# Mutating a nanobody against a MORN variant

The target was a MORN variant, possibly a single domain of the full protein. Its binding site was made mostly of loops, with a contribution from a helix, and mixed acidic side chains with aliphatic and aromatic ones.

Target sequence: MKNGLRIAPSGNKYWYVEGKFHREDGHAVEYPNGTKCWYLKGKRHRVDGPAIEYYDGTKFWYLEGELHRVDGPAIELIDGTKRWYLNGKKINCSSQEEFEKLLKLKAFW

Starting nanobody (VHH) sequence: DVQLVESGGGLVQPGGSLRLSCAASGFISSIKAMGWFRQAPGKEREFIGAIYWGSDRTWYAYSEKGRFTISRDNSKNTLYLQMNSLRPEDTAVYYCAASTRYLLTLSSVNYWGQGTLVTVSS

In silico complex, binder last:
Amino acid sequence: MKNGLRIAPSGNKYWYVEGKFHREDGHAVEYPNGTKCWYLKGKRHRVDGPAIEYYDGTKFWYLEGELHRVDGPAIELIDGTKRWYLNGKKINCSSQEEFEKLLKLKAFW
Amino acid sequence: DVQLVESGGGLVQPGGSLRLSCAASGFISSIKAMGWFRQAPGKEREFIGAIYWGSDRTWYAYSEKGRFTISRDNSKNTLYLQMNSLRPEDTAVYYCAASTRYLLTLSSVNYWGQGTLVTVSS
């Protein structure tokens, strides 16, 4: 069972606990190009920022393995494209204000 | 289970400041988000803002305009609401809320405090 930091021949860095990607105080996957991924218990997860930071500035927010963000778009592409998600479900909106109006109206959360 | 106890409410003059506290106890390891709501006379309970519990990541209702700040003290399991530049329309009962999910809406709240009255009047 893998535990701790493993460095592949490619230069990829992986942090494991009990054979799963896991790191509480930083990213658990790092690629040589600078792309970083945060995991807890084998699932993409980061409360205080994007769980994937691509080398080009593209950002994805995940909680417990699902796209999720309440205070902004869960996907921010380098070209300015923004998408909102809750618990893996895409929310059909084009702004934070519209997103928050939909949150008040929806009972499915 | 989880118990939430607010304190710090009272009478304050317009333009003044007040800090509310919410002490959390019980099985708080299950909590993922905490925050504040308020209810003015004759109105529905409305969201003010929240924090992901165990972090400093906060978010606020669009309408709050930056006068309120949410923070926490992990060593005391206490949530704070700092309210500045208070106005008569801020008069309400303020409620602490906690959720076992990463979302804080009226339907997602699992635990409520008893509320603390804030009156803004000359």
């Amino acid at each position: 069972m893998k535990n701790g930091l493993r460095i592949a021949p490619s230069g990829n860095k992986y942090w494991y606990v009990e054979g799963k990607f896991h790191r509480e105080d930083g990213h658990a996957v790092e690629y040589p190009n600078g792309t970083k991924c945060w995991y807890l218990k084998g699932k993409r997860h980061r409360v205080d920022g994007p769980a994937i930071e691509y080398y080009d500035g593209t950002k994805f927010w995940y909680l417990e393995g699902e796209l999720h963000r309440v205070d902004g778009p869960a996907i921010e592409l380098i070209d300015g494209t923004k998408r909102w998600y809750l618990n893996g479900k895409k929310i059909n909106c084009s702004s934070q204000e519209e997103f928050e109006k939909l949150l008040k109206l929806k009972a499915f959360w | 289970d989880v118990q939430l106890v607010e304190s710090g409410g009272g009478l304050v003059q317009p333009g003044g400041s007040l800090r509310l506290s919410c002490a959390a106890s019980g099985f708080i390891s299950s909590i993922k988000a905490m925050g504040w709501f308020r209810q003015a006379p004759g109105k529905e309970r409305e969201f003010i803002g929240a924090i992901y519990w165990g972090s400093d990541r906060t978010w606020y209702a669009y309408s709050e305009k930056g006068r309120f700040t949410i923070s926490r003290d992990n060593s005391k399991n206490t949530l704070y609401l700092q309210m500045n530049s208070l106005r008569p329309e801020d008069t309400a009962v303020y409620y602490c809320a906690a959720s076992t999910r990463y979302l804080l809406t009226l339907s997602s709240v699992n635990y409520w405090g008893q509320g603390t009255l804030v009156t803004v009047s000359s």

All structures and binding outcomes here were computed, and none was measured in an assay. Residues are numbered sequentially along each chain, without an antibody numbering scheme.

In the starting model, the binder's CDR2 lay against target V47, L63, V70 and D71, while CDR3 reached target H45, L63, E64, H68 and W109. CDR1 supplied a salt bridge, and framework Y62 rested on target E97 and E100. Each mutant was compared with the incumbent, the best design so far, which at first was the starting nanobody.

## Y102->I

Y102->I was predicted to impair binding severely. In CDR3, the tyrosine had packed against target H45, L63 and E64 and made a backbone hydrogen bond to H68. With isoleucine, the binder could not be placed reliably. A shorter, branched side chain probably could not cover the surface spanned by the flat ring.

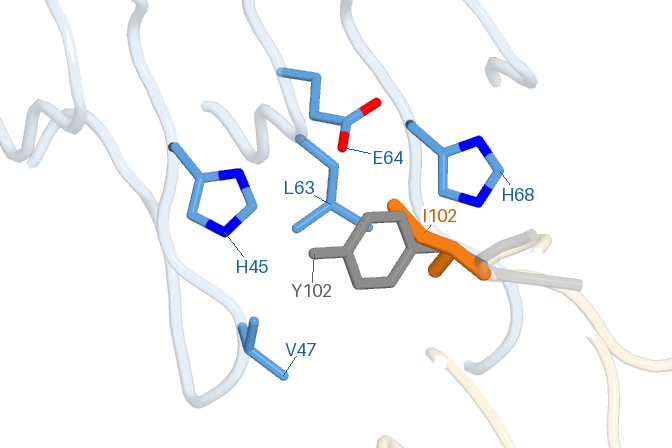
Y102->I overlaid on the incumbent's pose, with the old side chain gray, the new one orange, and target H45, V47, L63, E64 and H68 blue. In every panel, a dashed line is a polar contact in that particular model; some don't hold up in repeat predictions, and the text doesn't count them.

## R101->N and L103->F

R101->N with L103->F was expected to render the binder far less potent than the incumbent. Both CDR3 residues had faced target W109, the arginine grazing it and the leucine resting against it. The mutant had no dependable binding geometry. Phenylalanine may have crowded the tryptophan, but its effect could not be separated from the loss of arginine.

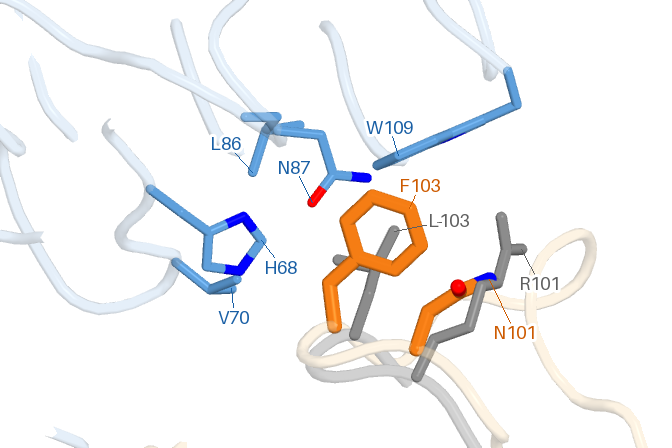
R101->N and L103->F with target H68, V70, L86, N87 and W109.

## W59->R and Y102->I

The combined W59->R and Y102->I change hurt predicted binding badly. It removed the CDR2 indole lying on target V70 and D71 along with the CDR3 tyrosine ring, and no convincing complex emerged. Because Y102->I had already been very damaging alone, this mutant revealed little about position 59.

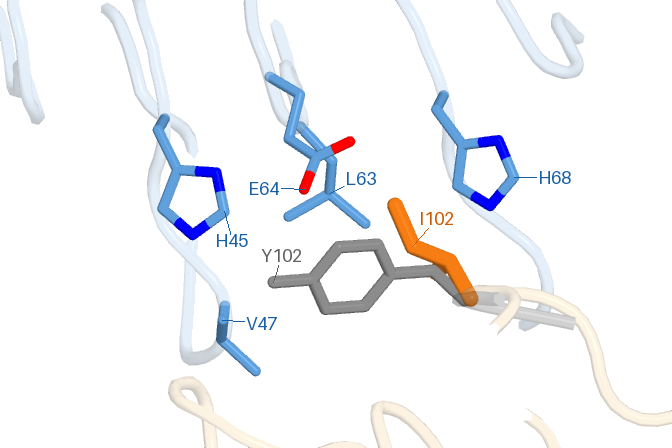
Y102->I on the incumbent's pose, among target H45, V47, L63, E64 and H68.

## K32->Y and L103->V

The computed effect of K32->Y with L103->V on affinity was strongly detrimental. K32 in CDR1 had formed a salt bridge with target E64, which a neutral tyrosine could not reproduce. Valine also put a branch next to the backbone where leucine had reached target W109. Either mutation might have been responsible, and the mutant's placement was too uncertain to tell.

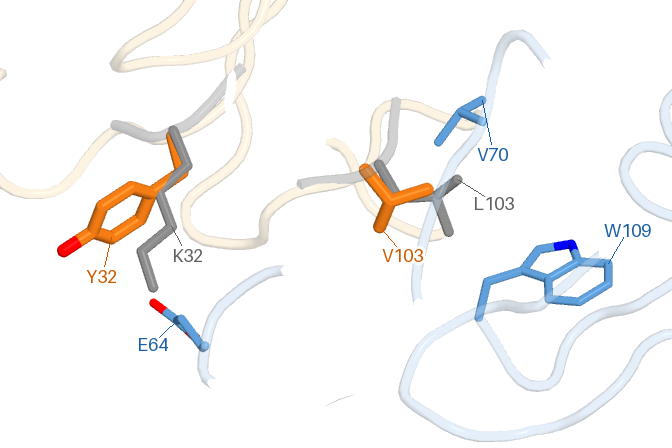
K32->Y and L103->V on the incumbent's pose, with target E64, V70 and W109.

## S107->L

With S107->L, affinity was expected to stay about the same. The CDR3 serine had only brushed target W109, whereas leucine settled against target A107. Binder Y102 also gained packing with target H68, and binder L103 with target L86. These extra contacts brought no clear advantage, so the starting design remained the incumbent.

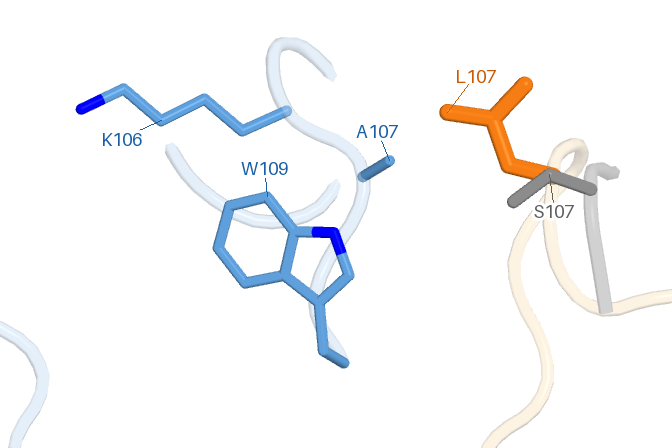
S107->L beside target K106, A107 and W109.

## Y102->A and L103->R

Y102->A with L103->R greatly impaired modelled binding. Alanine stripped away the ring that had covered target H45, L63 and E64, while arginine put a long, charged side chain where leucine had met target W109. No reliable pose was found. The result fitted a need for tyrosine at position 102, although the arginine may have contributed.

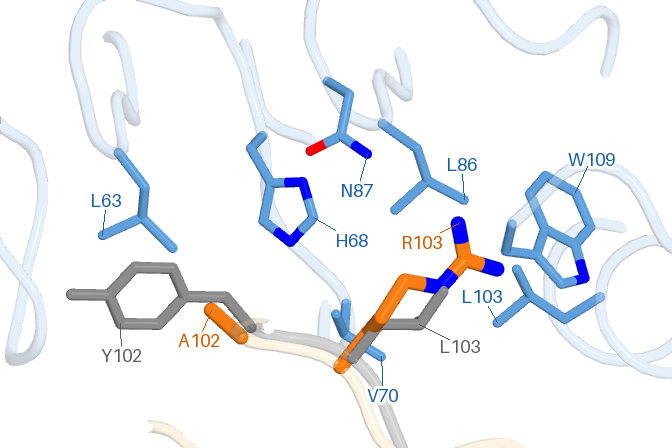
Y102->A and L103->R on the incumbent's pose, with target residues including L63, H68, V70 and W109.

## Y52->R

Y52->R was predicted to leave the binder much less potent. This CDR2 tyrosine had lain across target V47 and L63, and replacing it was enough to leave the binding mode unresolved. Those two nonpolar side chains presumably suited an aromatic ring better than a flexible arginine, whose charge is costly to remove from water.

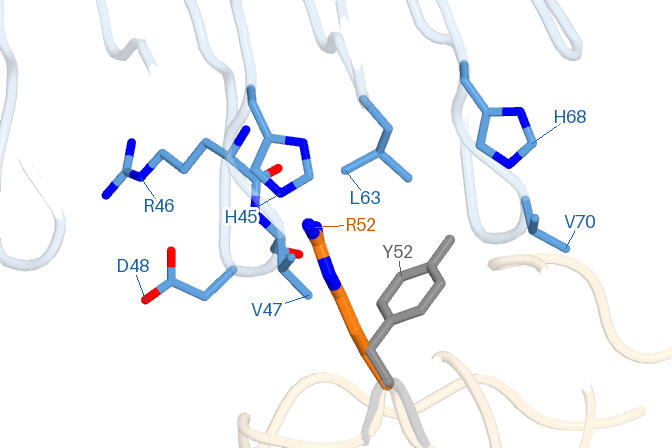
Y52->R on the incumbent's pose, with target residues including R46, V47, D48 and L63.

## L103->K and T105->I

The L103->K and T105->I change sharply hurt computed binding. Both original CDR3 residues had leaned on target W109, and the mutant found no trustworthy position. Lysine brought charge to a nonpolar contact, while isoleucine traded a hydroxyl for more bulk. Either could have disturbed the fit around the indole.

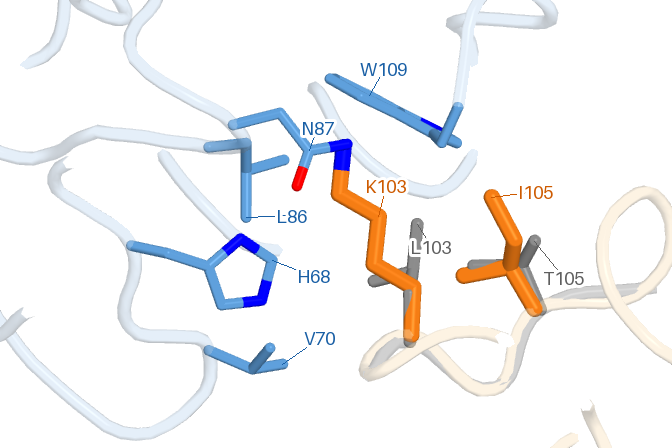
L103->K and T105->I on the incumbent's pose, with target H68, V70, L86, N87 and W109.

## R57->Y and W59->V

The predicted effect of R57->Y with W59->V was highly detrimental. In CDR2, R57 had formed a salt bridge with target D71, though it also sat near the like charge of target R69. W59 had covered target V70 and D71. The mutant gave no clear pose, suggesting that any relief from repulsion was outweighed by losing the ion pair, the broad ring or both.

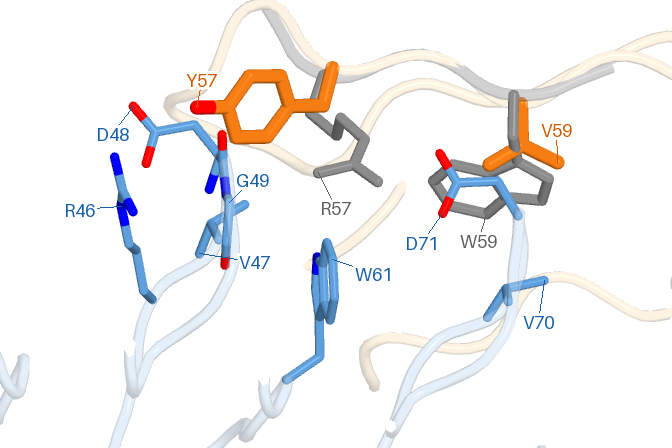
R57->Y and W59->V on the incumbent's pose, with target residues including D48, W61, V70 and D71.

## Y52->I and W59->M

With Y52->I and W59->M, affinity was expected to fall steeply. The two CDR2 rings had together covered target V47, L63, V70 and D71. Both replacements were hydrophobic, yet no credible complex formed, which suggested that this surface needed aromatic size or shape at one or both positions.

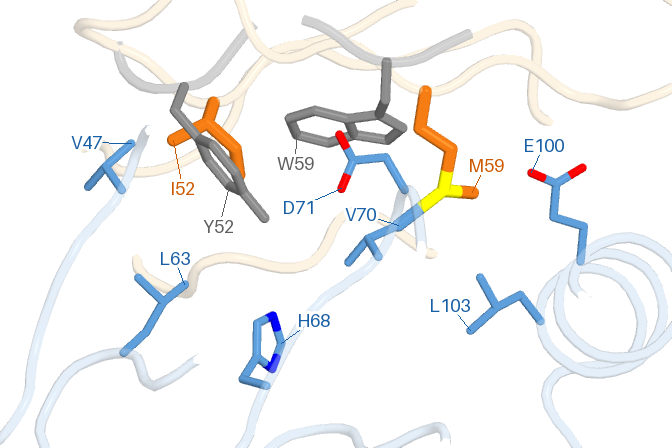
Y52->I and W59->M with target residues including V47, L63, V70 and D71.

## S107->V

S107->V made little difference to predicted binding. Valine packed against target K106 and W109, where serine had only skimmed the latter. Binder R57 gained a hydrogen bond to the backbone of target V47, and binder Y102 gained packing with target H68. As with leucine, more contact did not yield a better design, and the incumbent stayed.

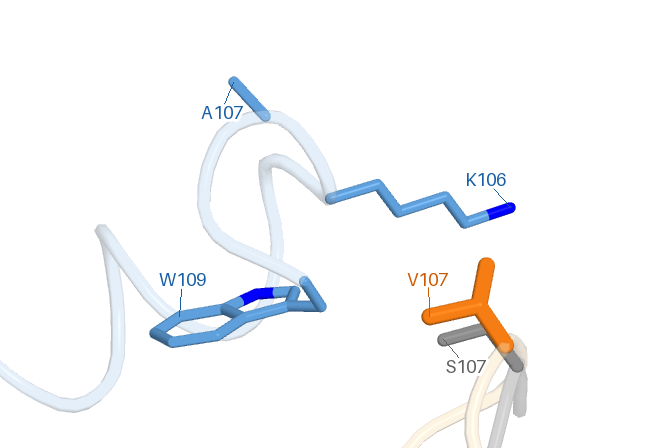
S107->V beside target K106, A107 and W109.

## D56->N and L103->A

D56->N with L103->A was predicted to render the binder more potent. Alanine kept the CDR3 contact with target W109, while position 56 in CDR2 had no steady target contact before or after. Binder R57 gained a hydrogen bond to the backbone of target V47, and binder Y102 and S107 gained packing with target H68 and A107, respectively. Binder Y52 lost its contact with target L63.

Alanine may have let CDR3 settle closer, consistent with the poor showing of mutants carrying larger replacements there. Asparagine may also have helped by removing a negative charge from a loop facing acidic residues. Neither was tested alone, and both were carried forward in the new incumbent.

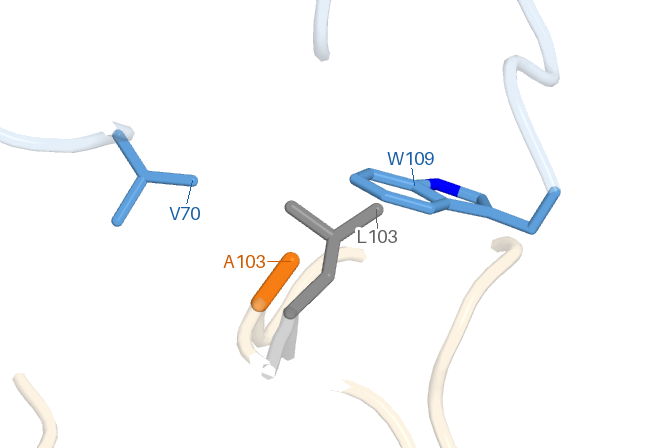
L103->A with target V70 and W109.

## S55->G and T58->P

The S55->G and T58->P change helped modelled binding. Neither CDR2 position offered much direct contact: glycine grazed target V47 and D48 where serine had grazed V47, and proline gave up threonine's faint touch on target D71.

Their neighbours changed more. Binder N56 and R57 gained backbone hydrogen bonds to target D48, and Y52 regained target L63, although R57 lost its bond to target V47 and its packing with target W61. Glycine permits unusual backbone angles and proline restricts them, so together they may have reshaped the loop toward D48. This mutant became the incumbent.

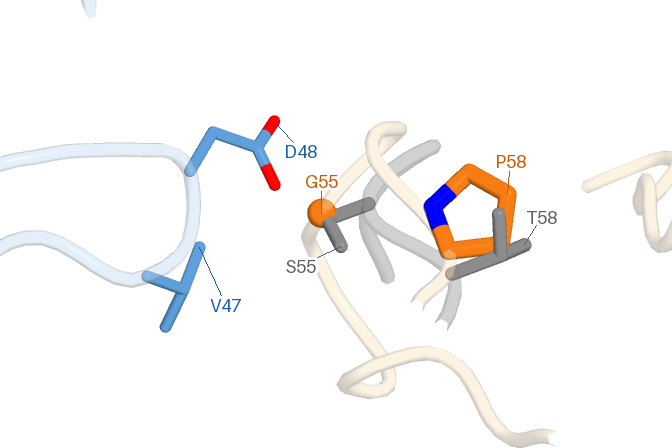
S55->G and T58->P with target V47 and D48.

## G55->T

The expected effect of G55->T on affinity was detrimental. Threonine made firmer contact with target V47 than glycine had, but the backbone hydrogen bonds from binder N56 and R57 to target D48 disappeared, as did the packing of Y52 on target L63. This single mutation suggested that glycine allowed a loop shape that a branched residue resisted. Glycine was retained.

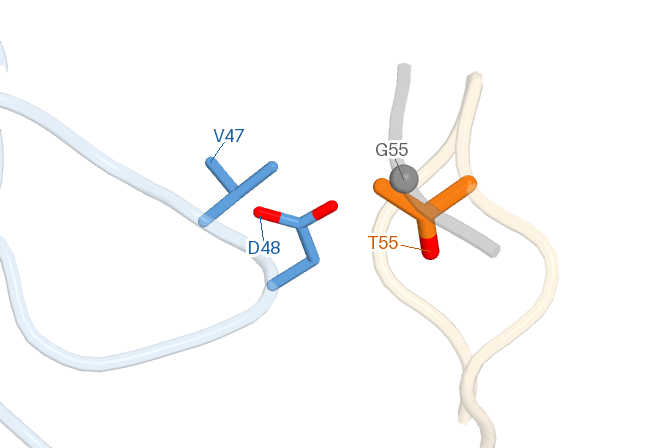
G55->T beside target V47 and D48.

## Y102->R and S108->H

With Y102->R and S108->H, computed affinity dropped sharply. In the incumbent, Y102 packed against target H45, L63, E64 and H68, with a hydrogen bond to E64 and a backbone one to H68. Binder S108 sat against target W109. Arginine might in principle have paired with E64, but the mutant had no well-defined pose. Loss of the ring was a plausible cause, as was crowding by histidine.

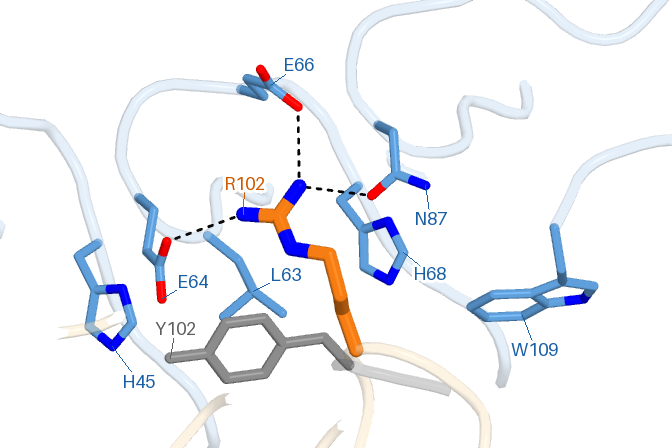
Y102->R with target residues including H45, L63, E64 and H68.

## Y52->K and S107->M

Y52->K with S107->M was predicted to impair binding greatly. Lysine replaced the ring on target V47 and L63 with a positive charge, echoing the earlier arginine. Methionine displaced a serine that by now touched target A107 and hydrogen-bonded to W109, so the earlier tolerance at position 107 may no longer have applied. The mutant could not be positioned with confidence.

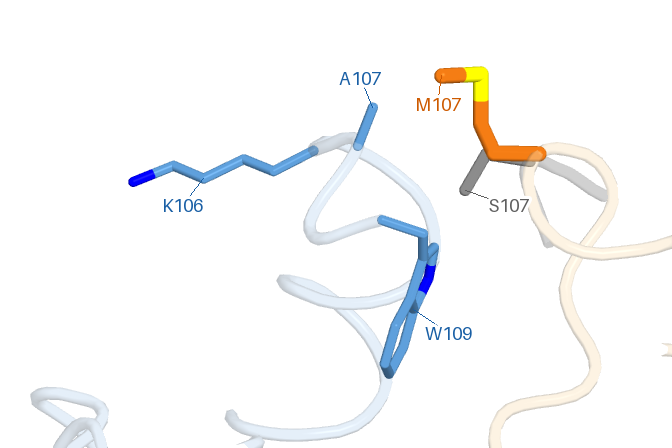
S107->M on the incumbent's pose, beside target K106, A107 and W109.

## W59->Q and S108->F

The W59->Q and S108->F change hurt predicted binding severely. Glutamine offered a smaller, polar surface where tryptophan had covered target V70 and D71, and phenylalanine added bulk where serine had fitted against target W109. No dependable complex resulted. Every mutant lacking W59 had fared badly, though each also carried a second mutation.

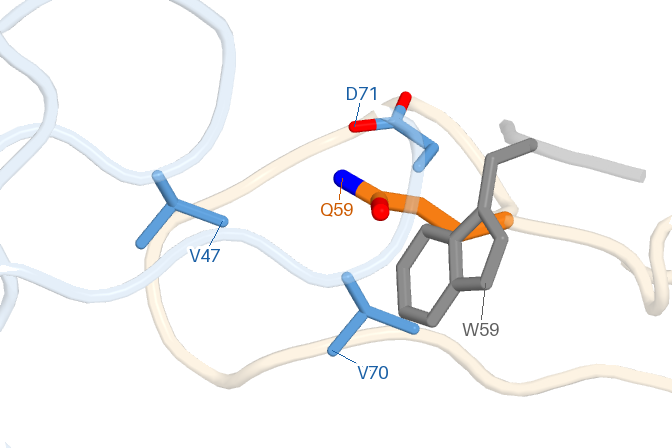
W59->Q with target V47, V70 and D71.

## G54->S

G54->S was expected to make the binder more potent than the incumbent. Glycine and serine at this CDR2 position both only brushed target V47, so the contacts did not explain the gain. Serine may have steadied the loop by limiting its backbone freedom. The mutation was kept.

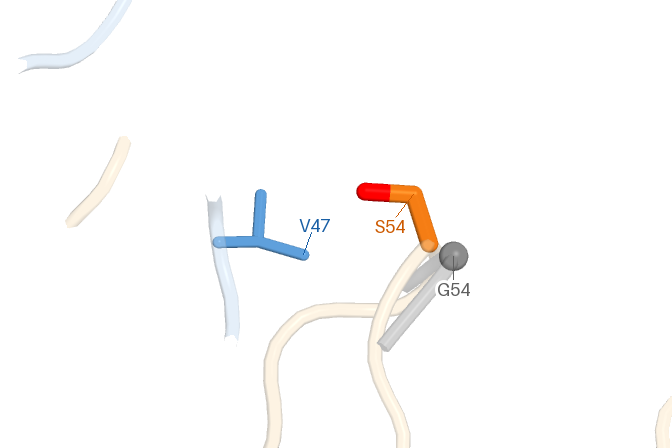
G54->S beside target V47.

## The resulting design and what the target favored

The best design combined G54->S, S55->G, D56->N, T58->P and L103->A. It was predicted to bind far better than the starting nanobody, and its interface was modelled with confidence.

Final sequence: DVQLVESGGGLVQPGGSLRLSCAASGFISSIKAMGWFRQAPGKEREFIGAIYWSGNRPWYAYSEKGRFTISRDNSKNTLYLQMNSLRPEDTAVYYCAASTRYALTLSSVNYWGQGTLVTVSS

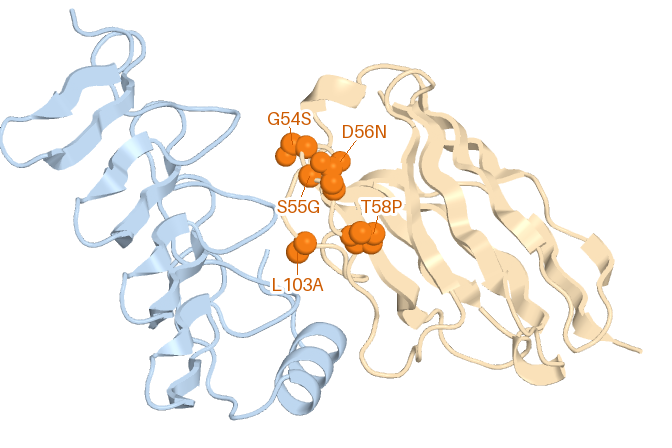
The whole final complex, with the target pale blue, the binder pale orange and the side chains that differ from the start as orange spheres.

The predictions favored aromatic anchors on the binder: Y52 on target V47 and L63, Y102 across target H45, L63, E64 and H68, and, on less direct evidence, W59 on target V70 and D71. Framework Y62 stayed against target E97 and E100 but was never varied.

Near target D48, they favored a CDR2 able to offer backbone hydrogen bonds from N56 and R57, with serine at 54, glycine at 55 and proline at 58, the proline tested only in combination. The starting salt bridges were not among the final contacts. Around target W109, they favored small binder residues, with A103 and S108 packing alongside R101, and T105 and S107 supplying hydrogen bonds.

The predictions argued against replacing the anchor rings with aliphatic or charged side chains, against threonine at binder position 55 and, from paired mutations only, against bulky or charged residues at 103 and 108. Larger hydrophobic residues at 107 brought no expected gain. The favored route was to preserve the rings and adjust the loops that presented them.